The target is a STAS domain-containing protein.

Target sequence: MTTKLAVRNPGVLELIGNVDRDTVPELWKNIQSVNFDLPEMELALDKVKRFDSAGLVMLIHLLEHAKNRKCHIMLSFVPDELKILFQLYNVESVIEKHI

Starting minibinder: MSELLKKALEVAEKIDKAAEKSKNPQAKFIFFQFIALLIRALAIGDEEFLKKVEEAHEQVDELLEKPKNEEEEKKAIEIAEKIFEELVEELKSR

Predicted structure:
Amino acid sequence: MTTKLAVRNPGVLELIGNVDRDTVPELWKNIQSVNFDLPEMELALDKVKRFDSAGLVMLIHLLEHAKNRKCHIMLSFVPDELKILFQLYNVESVIEKHI
Amino acid sequence: MSELLKKALEVAEKIDKAAEKSKNPQAKFIFFQFIALLIRALAIGDEEFLKKVEEAHEQVDELLEKPKNEEEEKKAIEIAEKIFEELVEELKSR
Repeated sequence: MTTKLAVRNPGVLELIGNVDRDTVPELWKNIQSVNFDLPEMELALDKVKRFDSAGLVMLIHLLEHAKNRKCHIMLSFVPDELKILFQLYNVESVIEKHI
Repeated sequence: MSELLKKALEVAEKIDKAAEKSKNPQAKFIFFQFIALLIRALAIGDEEFLKKVEEAHEQVDELLEKPKNEEEEKKAIEIAEKIFEELVEELKSR
């Protein structure tokens, strides 16, 4: 399965696959080609197979990338594994506006 | 890829490797807390603070490799926690 950011529906993006140290560099290249031209978009995470610290770093950067383009991302279908990472890395306050 | 994101990913990998080789759960938790600081540095776009997080975790990594027994390890962990707390206080001023 190829890791990517894709359009699921108008106004709804999705991350698919492993989002980790091995995949983030190529994934970020893909992200830069996606349009964030709505004031609010949903990012669905129900097809993410794995997150690690690199994936979390990339996710935070993605939220800021969209914000710089005046697009507020709301995360949906957040896997329990990722919620555990939010707690483990004490970043719940960074993410709270996006859930 | 932005230079700040590229740097943050490189530092995260170093911290993760340090955490992975640590067998003491308290030491592992300290490294996880360094990931939290790294993420916050990235979120506010503070390149200088990100560099300080990198340097501090390297100092902590070296500190935690030296102990030869549990008493030395406990003291090293206490010093590592102080180093981390100094960065937390610095973050508040930014």

Every structure and binding outcome here is predicted by computation, and none has been measured.

What happens with tyrosine in place of the binder's Met1 and aspartate in place of its Glu13? Predicted binding is about the same, so the starting design remains the reference for comparison. Met1 rests on the target's Pro25 and Trp28, whereas tyrosine only grazes Pro25 and Gln32. The shorter aspartate stops packing against target Arg21 but keeps the salt bridge.

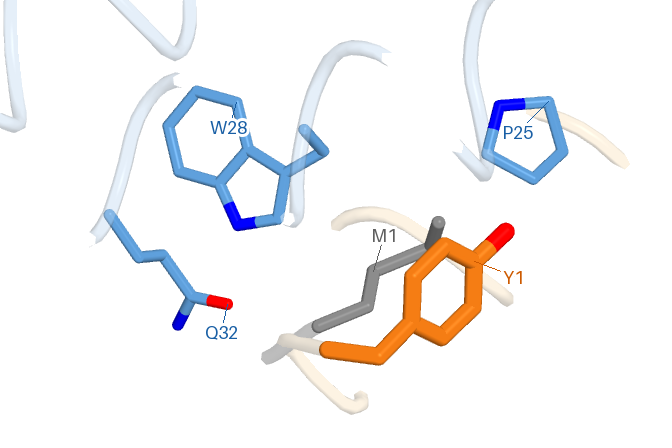
Tyrosine (orange) in place of binder Met1 (gray), with target Pro25, Trp28 and Gln32 (blue). In every panel, a dashed line is a polar contact in that particular model; some don't hold up in repeat predictions, and the text doesn't count them.

How about lysine in place of Arg40, on the binder's second helix? The calculation has no preference, and the reference stays. Arginine hydrogen-bonds to target Ser93 and the backbone of Asn90, and lies against Val94. Lysine keeps only the Val94 contact, so those hydrogen bonds appear dispensable.

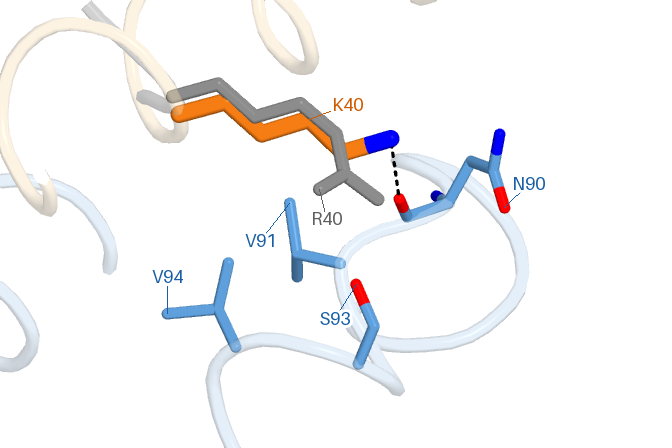
Lysine in place of Arg40, with target Asn90, Ser93 and Val94.

What if the first helix carries arginine in place of Leu5 and asparagine in place of Asp16? This design is predicted to bind worse and is dropped. Leu5 sits against target Trp28 and His61, and Asp16 hydrogen-bonds to target Ser53. The variant has no reliable pose, so either the new charge on a hydrophobic patch or the lost charge at position 16 could be responsible.

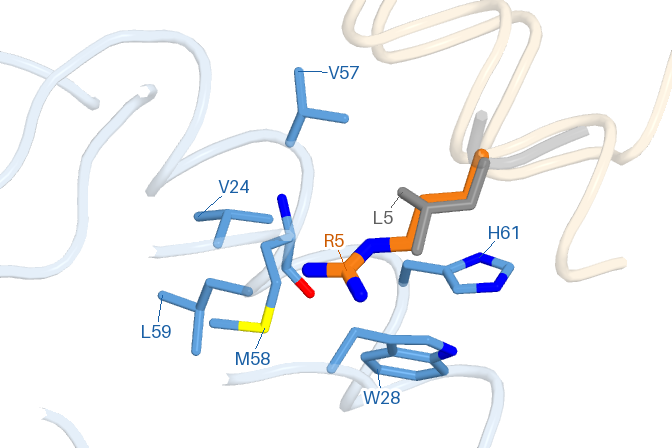
Arginine in place of Leu5, laid onto the earlier design's pose, with target Trp28, Val57 and His61.

And leucine in place of Asp16, alone? It is expected to hurt and is set aside. The model cannot place this binder with confidence, but leucine's side chain is unable to make aspartate's hydrogen bond to target Ser53, a plausible cost.

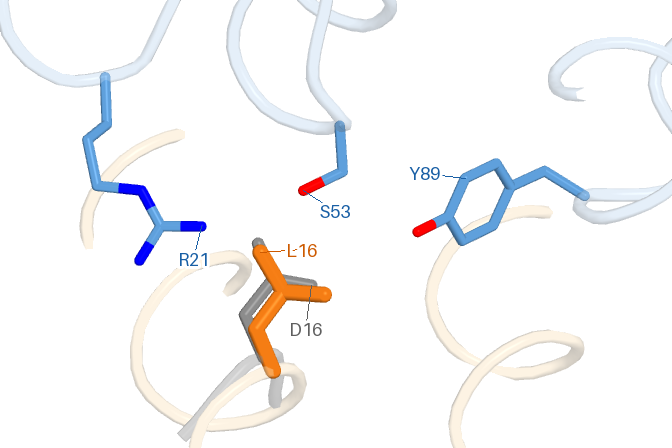
Leucine in place of Asp16, with target Arg21, Ser53 and Tyr89.

What does glutamate in place of Asp16 do? It underperforms in silico, and aspartate stays. Again the pose is uncertain. Glutamate keeps the charge but is one carbon longer, which suggests that the site by target Ser53 depends on length as well as chemistry.

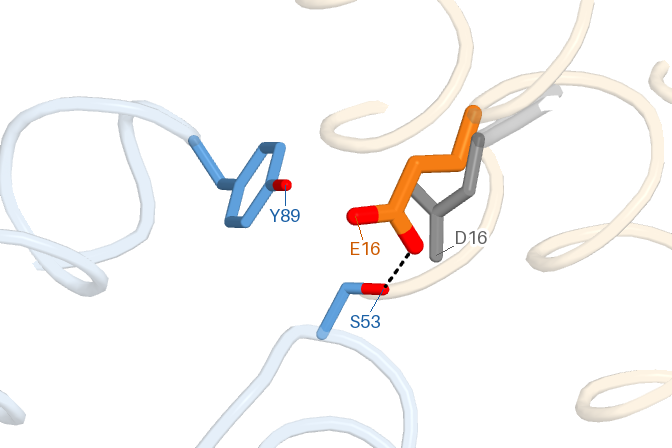
Glutamate in place of Asp16, with target Ser53 and Tyr89.

What about threonine in place of Ile39, on the second helix? Predicted binding hardly moves, and the reference holds. Isoleucine meets the target's hydrophobic Leu56, Ile60 and Val91, while the smaller threonine touches Val57 and Ile60. Binder Arg40 loses its hydrogen bonds, but binder Asp16 gains one to target Tyr89, so gains and losses may cancel.

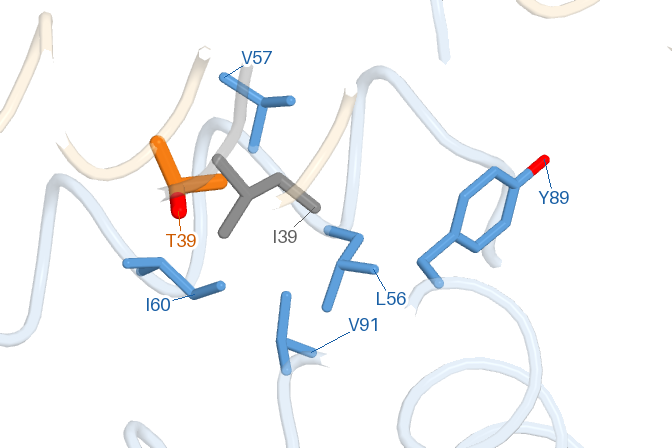
Threonine in place of Ile39, with target Leu56, Val57, Ile60 and Val91.

How does tyrosine in place of Ala43 fare? It is predicted to bind far better and becomes the reference. Alanine scarcely reaches the target's Ile60, Glu64 and Val94. Tyrosine lies against Ile60, Leu63, Val94 and His98, hydrogen-bonds to His98, and makes a backbone hydrogen bond with Lys67. A large ring with a polar tip seems to suit this mixed surface, which alanine leaves mostly unused.

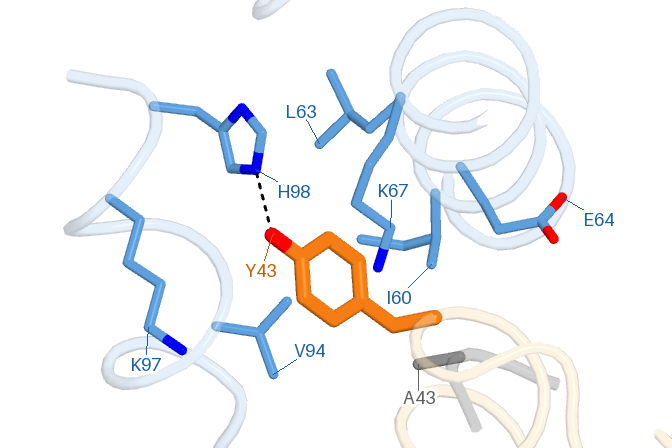
Tyrosine in place of Ala43, with target Ile60, Leu63, Lys67, Val94 and His98.

Now what about leucine in place of Ile39? The calculation favors it, making this design the reference. Leucine keeps isoleucine's contacts with target Leu56, Ile60 and Val91 and adds Val57. Branching farther from the backbone, it probably fits this patch better and is also more at home in a helix. The predicted gain comes even though binder Asp16 loses a salt bridge to target Arg21 present in the preceding reference.

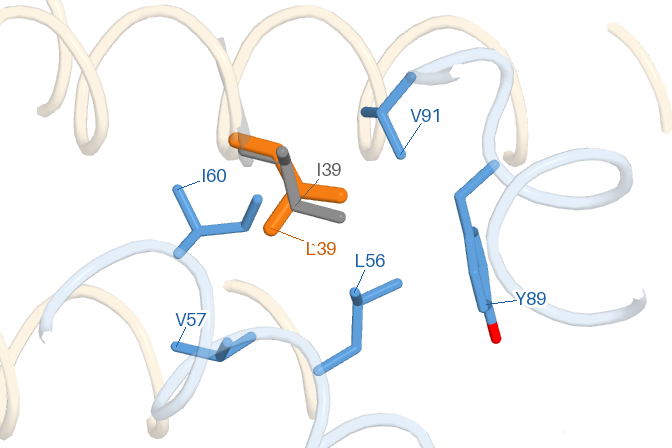
Leucine in place of Ile39, with target Leu56, Val57, Ile60 and Val91.

And lysine in place of Leu39? It is predicted to weaken binding greatly, so leucine stays. No dependable pose emerges. Leucine's target neighbors, Leu56, Val57, Ile60 and Val91, offer nothing to offset a buried charge. Since polar but neutral threonine is tolerated here, charge or length is the likely problem.

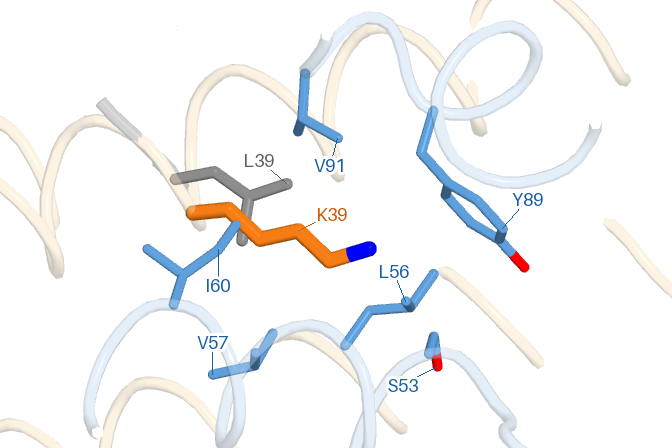
Lysine in place of Leu39, with target Leu56, Val57, Ile60 and Val91.

What comes of phenylalanine in place of Leu5 together with lysine in place of Tyr43? The pair outperforms the reference in silico, and both are carried forward. Phenylalanine retains leucine's contacts with target Trp28, Val57 and His61 and also reaches Met58. Lysine gives up tyrosine's hydrogen bonds and much of its packing, but keeps target Val94 and forms a salt bridge with Glu64. Fuller hydrophobic contact and charge pairing could each help, and this design cannot separate them.

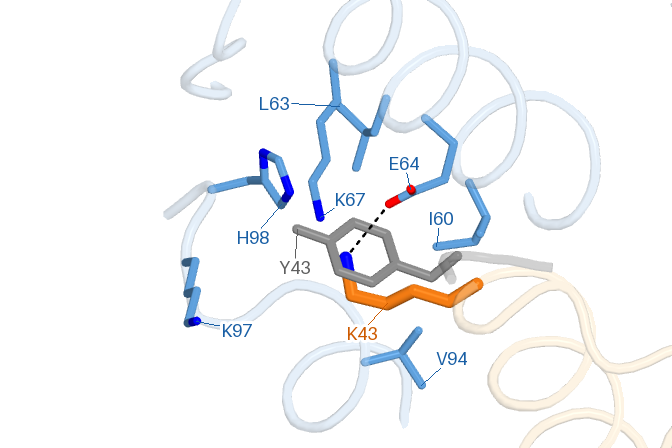
Lysine in place of Tyr43, with target Ile60, Glu64, Val94 and His98.

What is the effect of glycine in place of Met1? Binding is expected to be much the same, and the reference stands. Methionine's packing on target Pro25 and Trp28 disappears, and glycine merely brushes His61. The binder's first residue seems to contribute little.

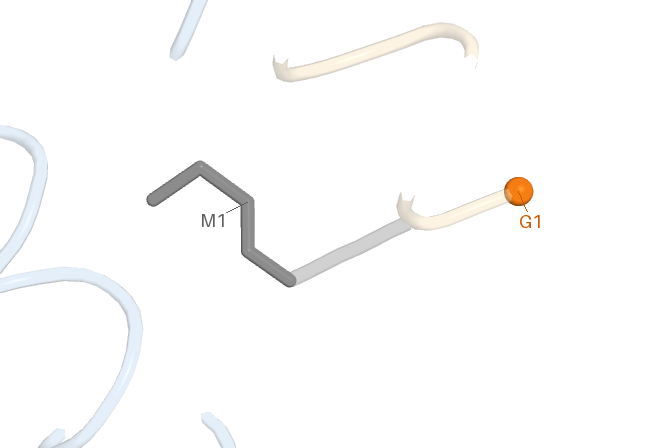
Glycine in place of Met1, with the old binder laid onto the new pose and no target residue near enough to draw.

Where does leucine in place of Lys43 leave us? It is disfavored by the calculation, so lysine remains. Leucine touches target Ile60 and Val94 but cannot form the salt bridge to Glu64, and extra packing by binder residues 36 and 39 does not compensate. Taken with tyrosine's result, this suggests that the position rewards a polar group at the end of a long side chain.

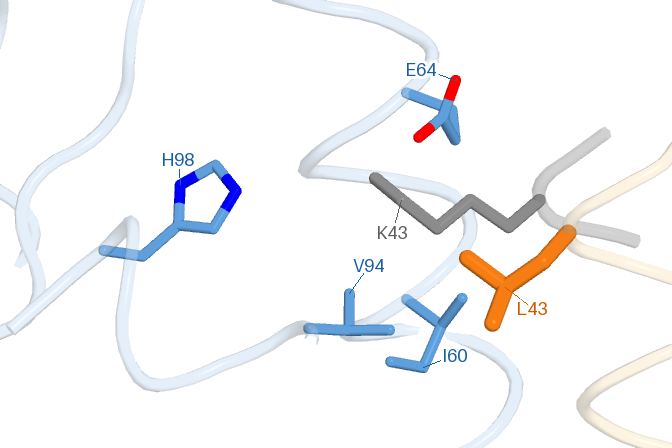
Leucine in place of Lys43, with target Ile60, Glu64 and Val94.

What about tyrosine in place of Ala12, on the first helix? This design is predicted to bind far worse and is discarded. Alanine only skims target Ser53 and Val57, and the variant cannot be posed reliably. Light contact need not mean spare room, and the ring may simply not fit.

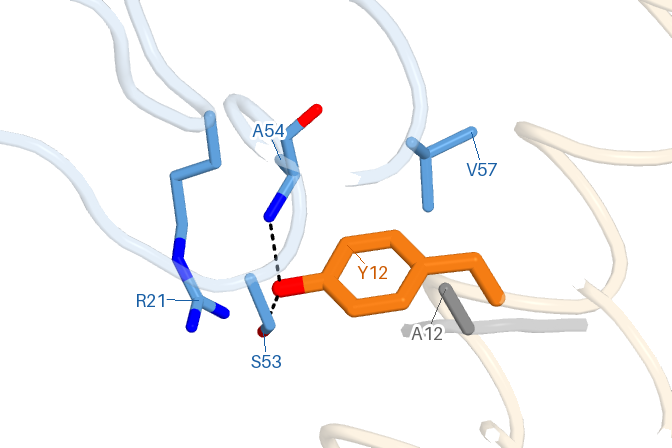
Tyrosine in place of Ala12, with target Ser53, Ala54 and Val57.

How does the second helix respond to phenylalanine in place of Leu38? The replacement is expected to hurt badly, and leucine stays. Leu38 hardly meets target Val57, and the variant's pose is unresolved, so contacts offer no explanation. The ring might crowd the interface or the binder's own core.

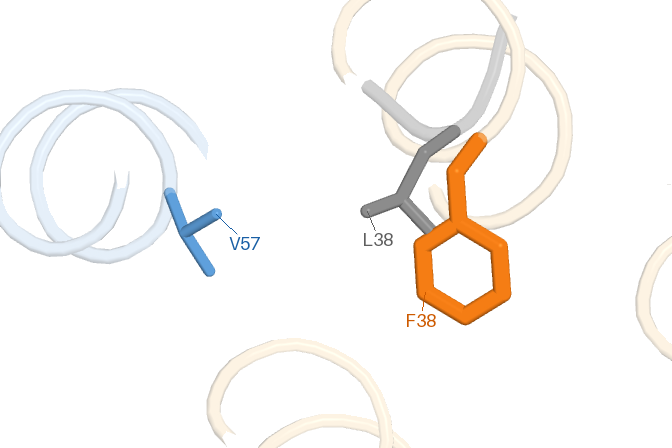
Phenylalanine in place of Leu38, with target Val57.

And methionine in place of Ala12? It underperforms by a wide margin in silico, so alanine is kept. Methionine does pack against target Ser53 and Val57, which alanine only grazes, yet binder Lys43 now sits near the like charge of target Lys67. These contacts do not explain so large a drop. With tyrosine also disfavored, bulk at position 12 is the likeliest cause.

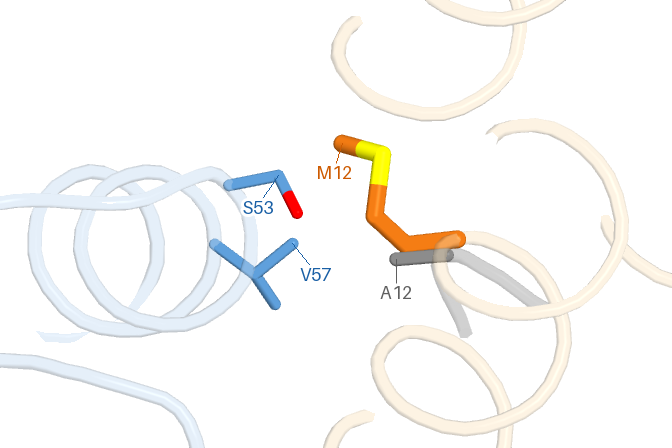
Methionine in place of Ala12, with target Ser53 and Val57.

What follows from tyrosine in place of Phe5? It is predicted to weaken binding and is not adopted. Both rings touch target Trp28, Val57, Met58 and His61, although elsewhere binder Met1 leaves Trp28 and binder Glu13 loses its salt bridge to Arg21. The added hydroxyl may be costly to bury on this largely hydrophobic patch, or may nudge the first helix.

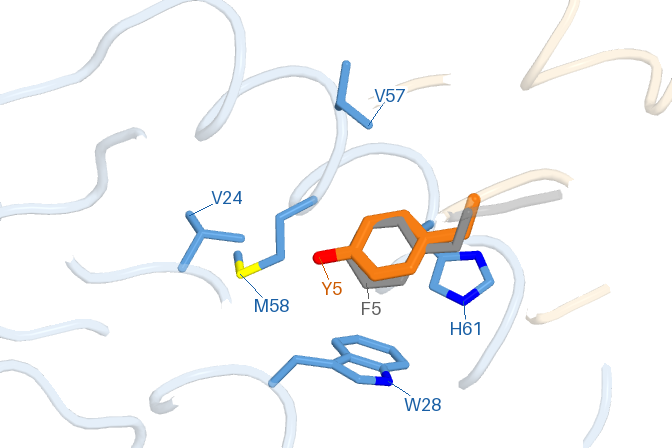
Tyrosine in place of Phe5, with target Trp28, Val57, Met58 and His61.

What happens with glycine in place of Ala36, on the second helix? It is expected to help and becomes the reference. Alanine lightly touches target Tyr89 and Asn90, and glycine just as lightly touches Tyr89 and Val91. The gains lie nearby: binder Leu39 now packs against target Tyr89 and Val91, and binder Arg40 hydrogen-bonds to the backbone of Asn90. Glycine usually destabilizes a helix, but removing the methyl group may let this one settle closer.

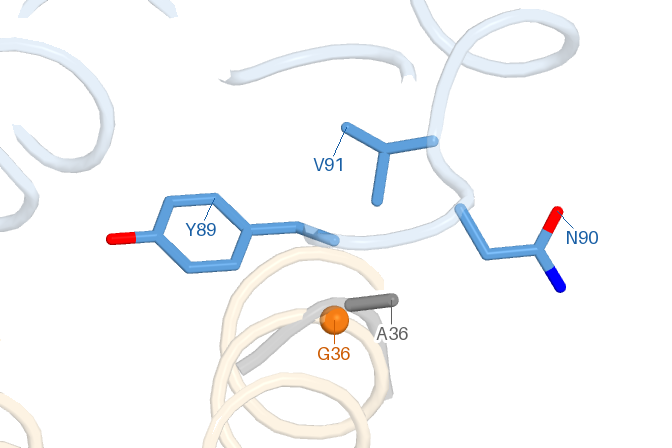
Glycine in place of Ala36, with target Tyr89, Asn90 and Val91.

That design is the best overall. It differs from the start at Phe5, Gly36, Leu39 and Lys43, has a confidently modelled interface, and is predicted to bind far better.

Final minibinder: MSELFKKALEVAEKIDKAAEKSKNPQAKFIFFQFIGLLLRALKIGDEEFLKKVEEAHEQVDELLEKPKNEEEEKKAIEIAEKIFEELVEELKSR

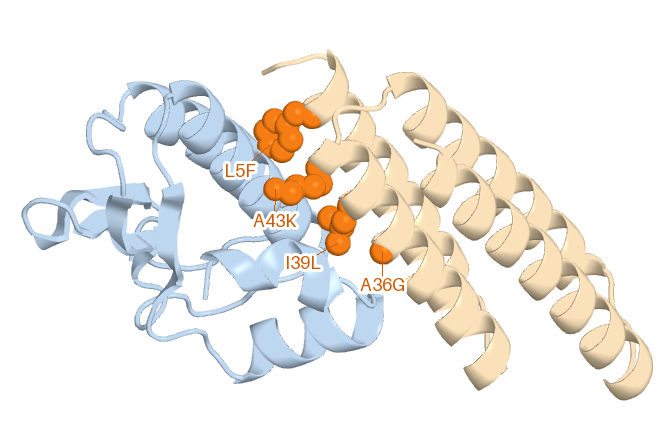
The final complex, with the target pale blue, the binder pale orange and the side chains that differ from the start as orange spheres.

So what does this target want from a binder? The predictions favor a hydrophobic center, with leucine at binder position 39 against target Leu56, Val57, Tyr89 and Val91, and phenylalanine rather than tyrosine at position 5 against Trp28, Val57, Met58 and His61. Binder Leu9, Phe32, Ile35 and Leu42 also pack there in the model, though none is tested by replacement.

Around that center, the predictions favor aspartate at binder position 16, beside target Ser53, and a long, polar-tipped side chain at 43, either lysine pairing with Glu64 or tyrosine reaching His98. Positions 12 and 36 do best small, as alanine and glycine respectively, while 1, 13 and 40 tolerate the replacements tried. The calculations argue against lysine at 39, bulk at 12, phenylalanine at 38, leucine at 43, and a longer or hydrophobic side chain at 16.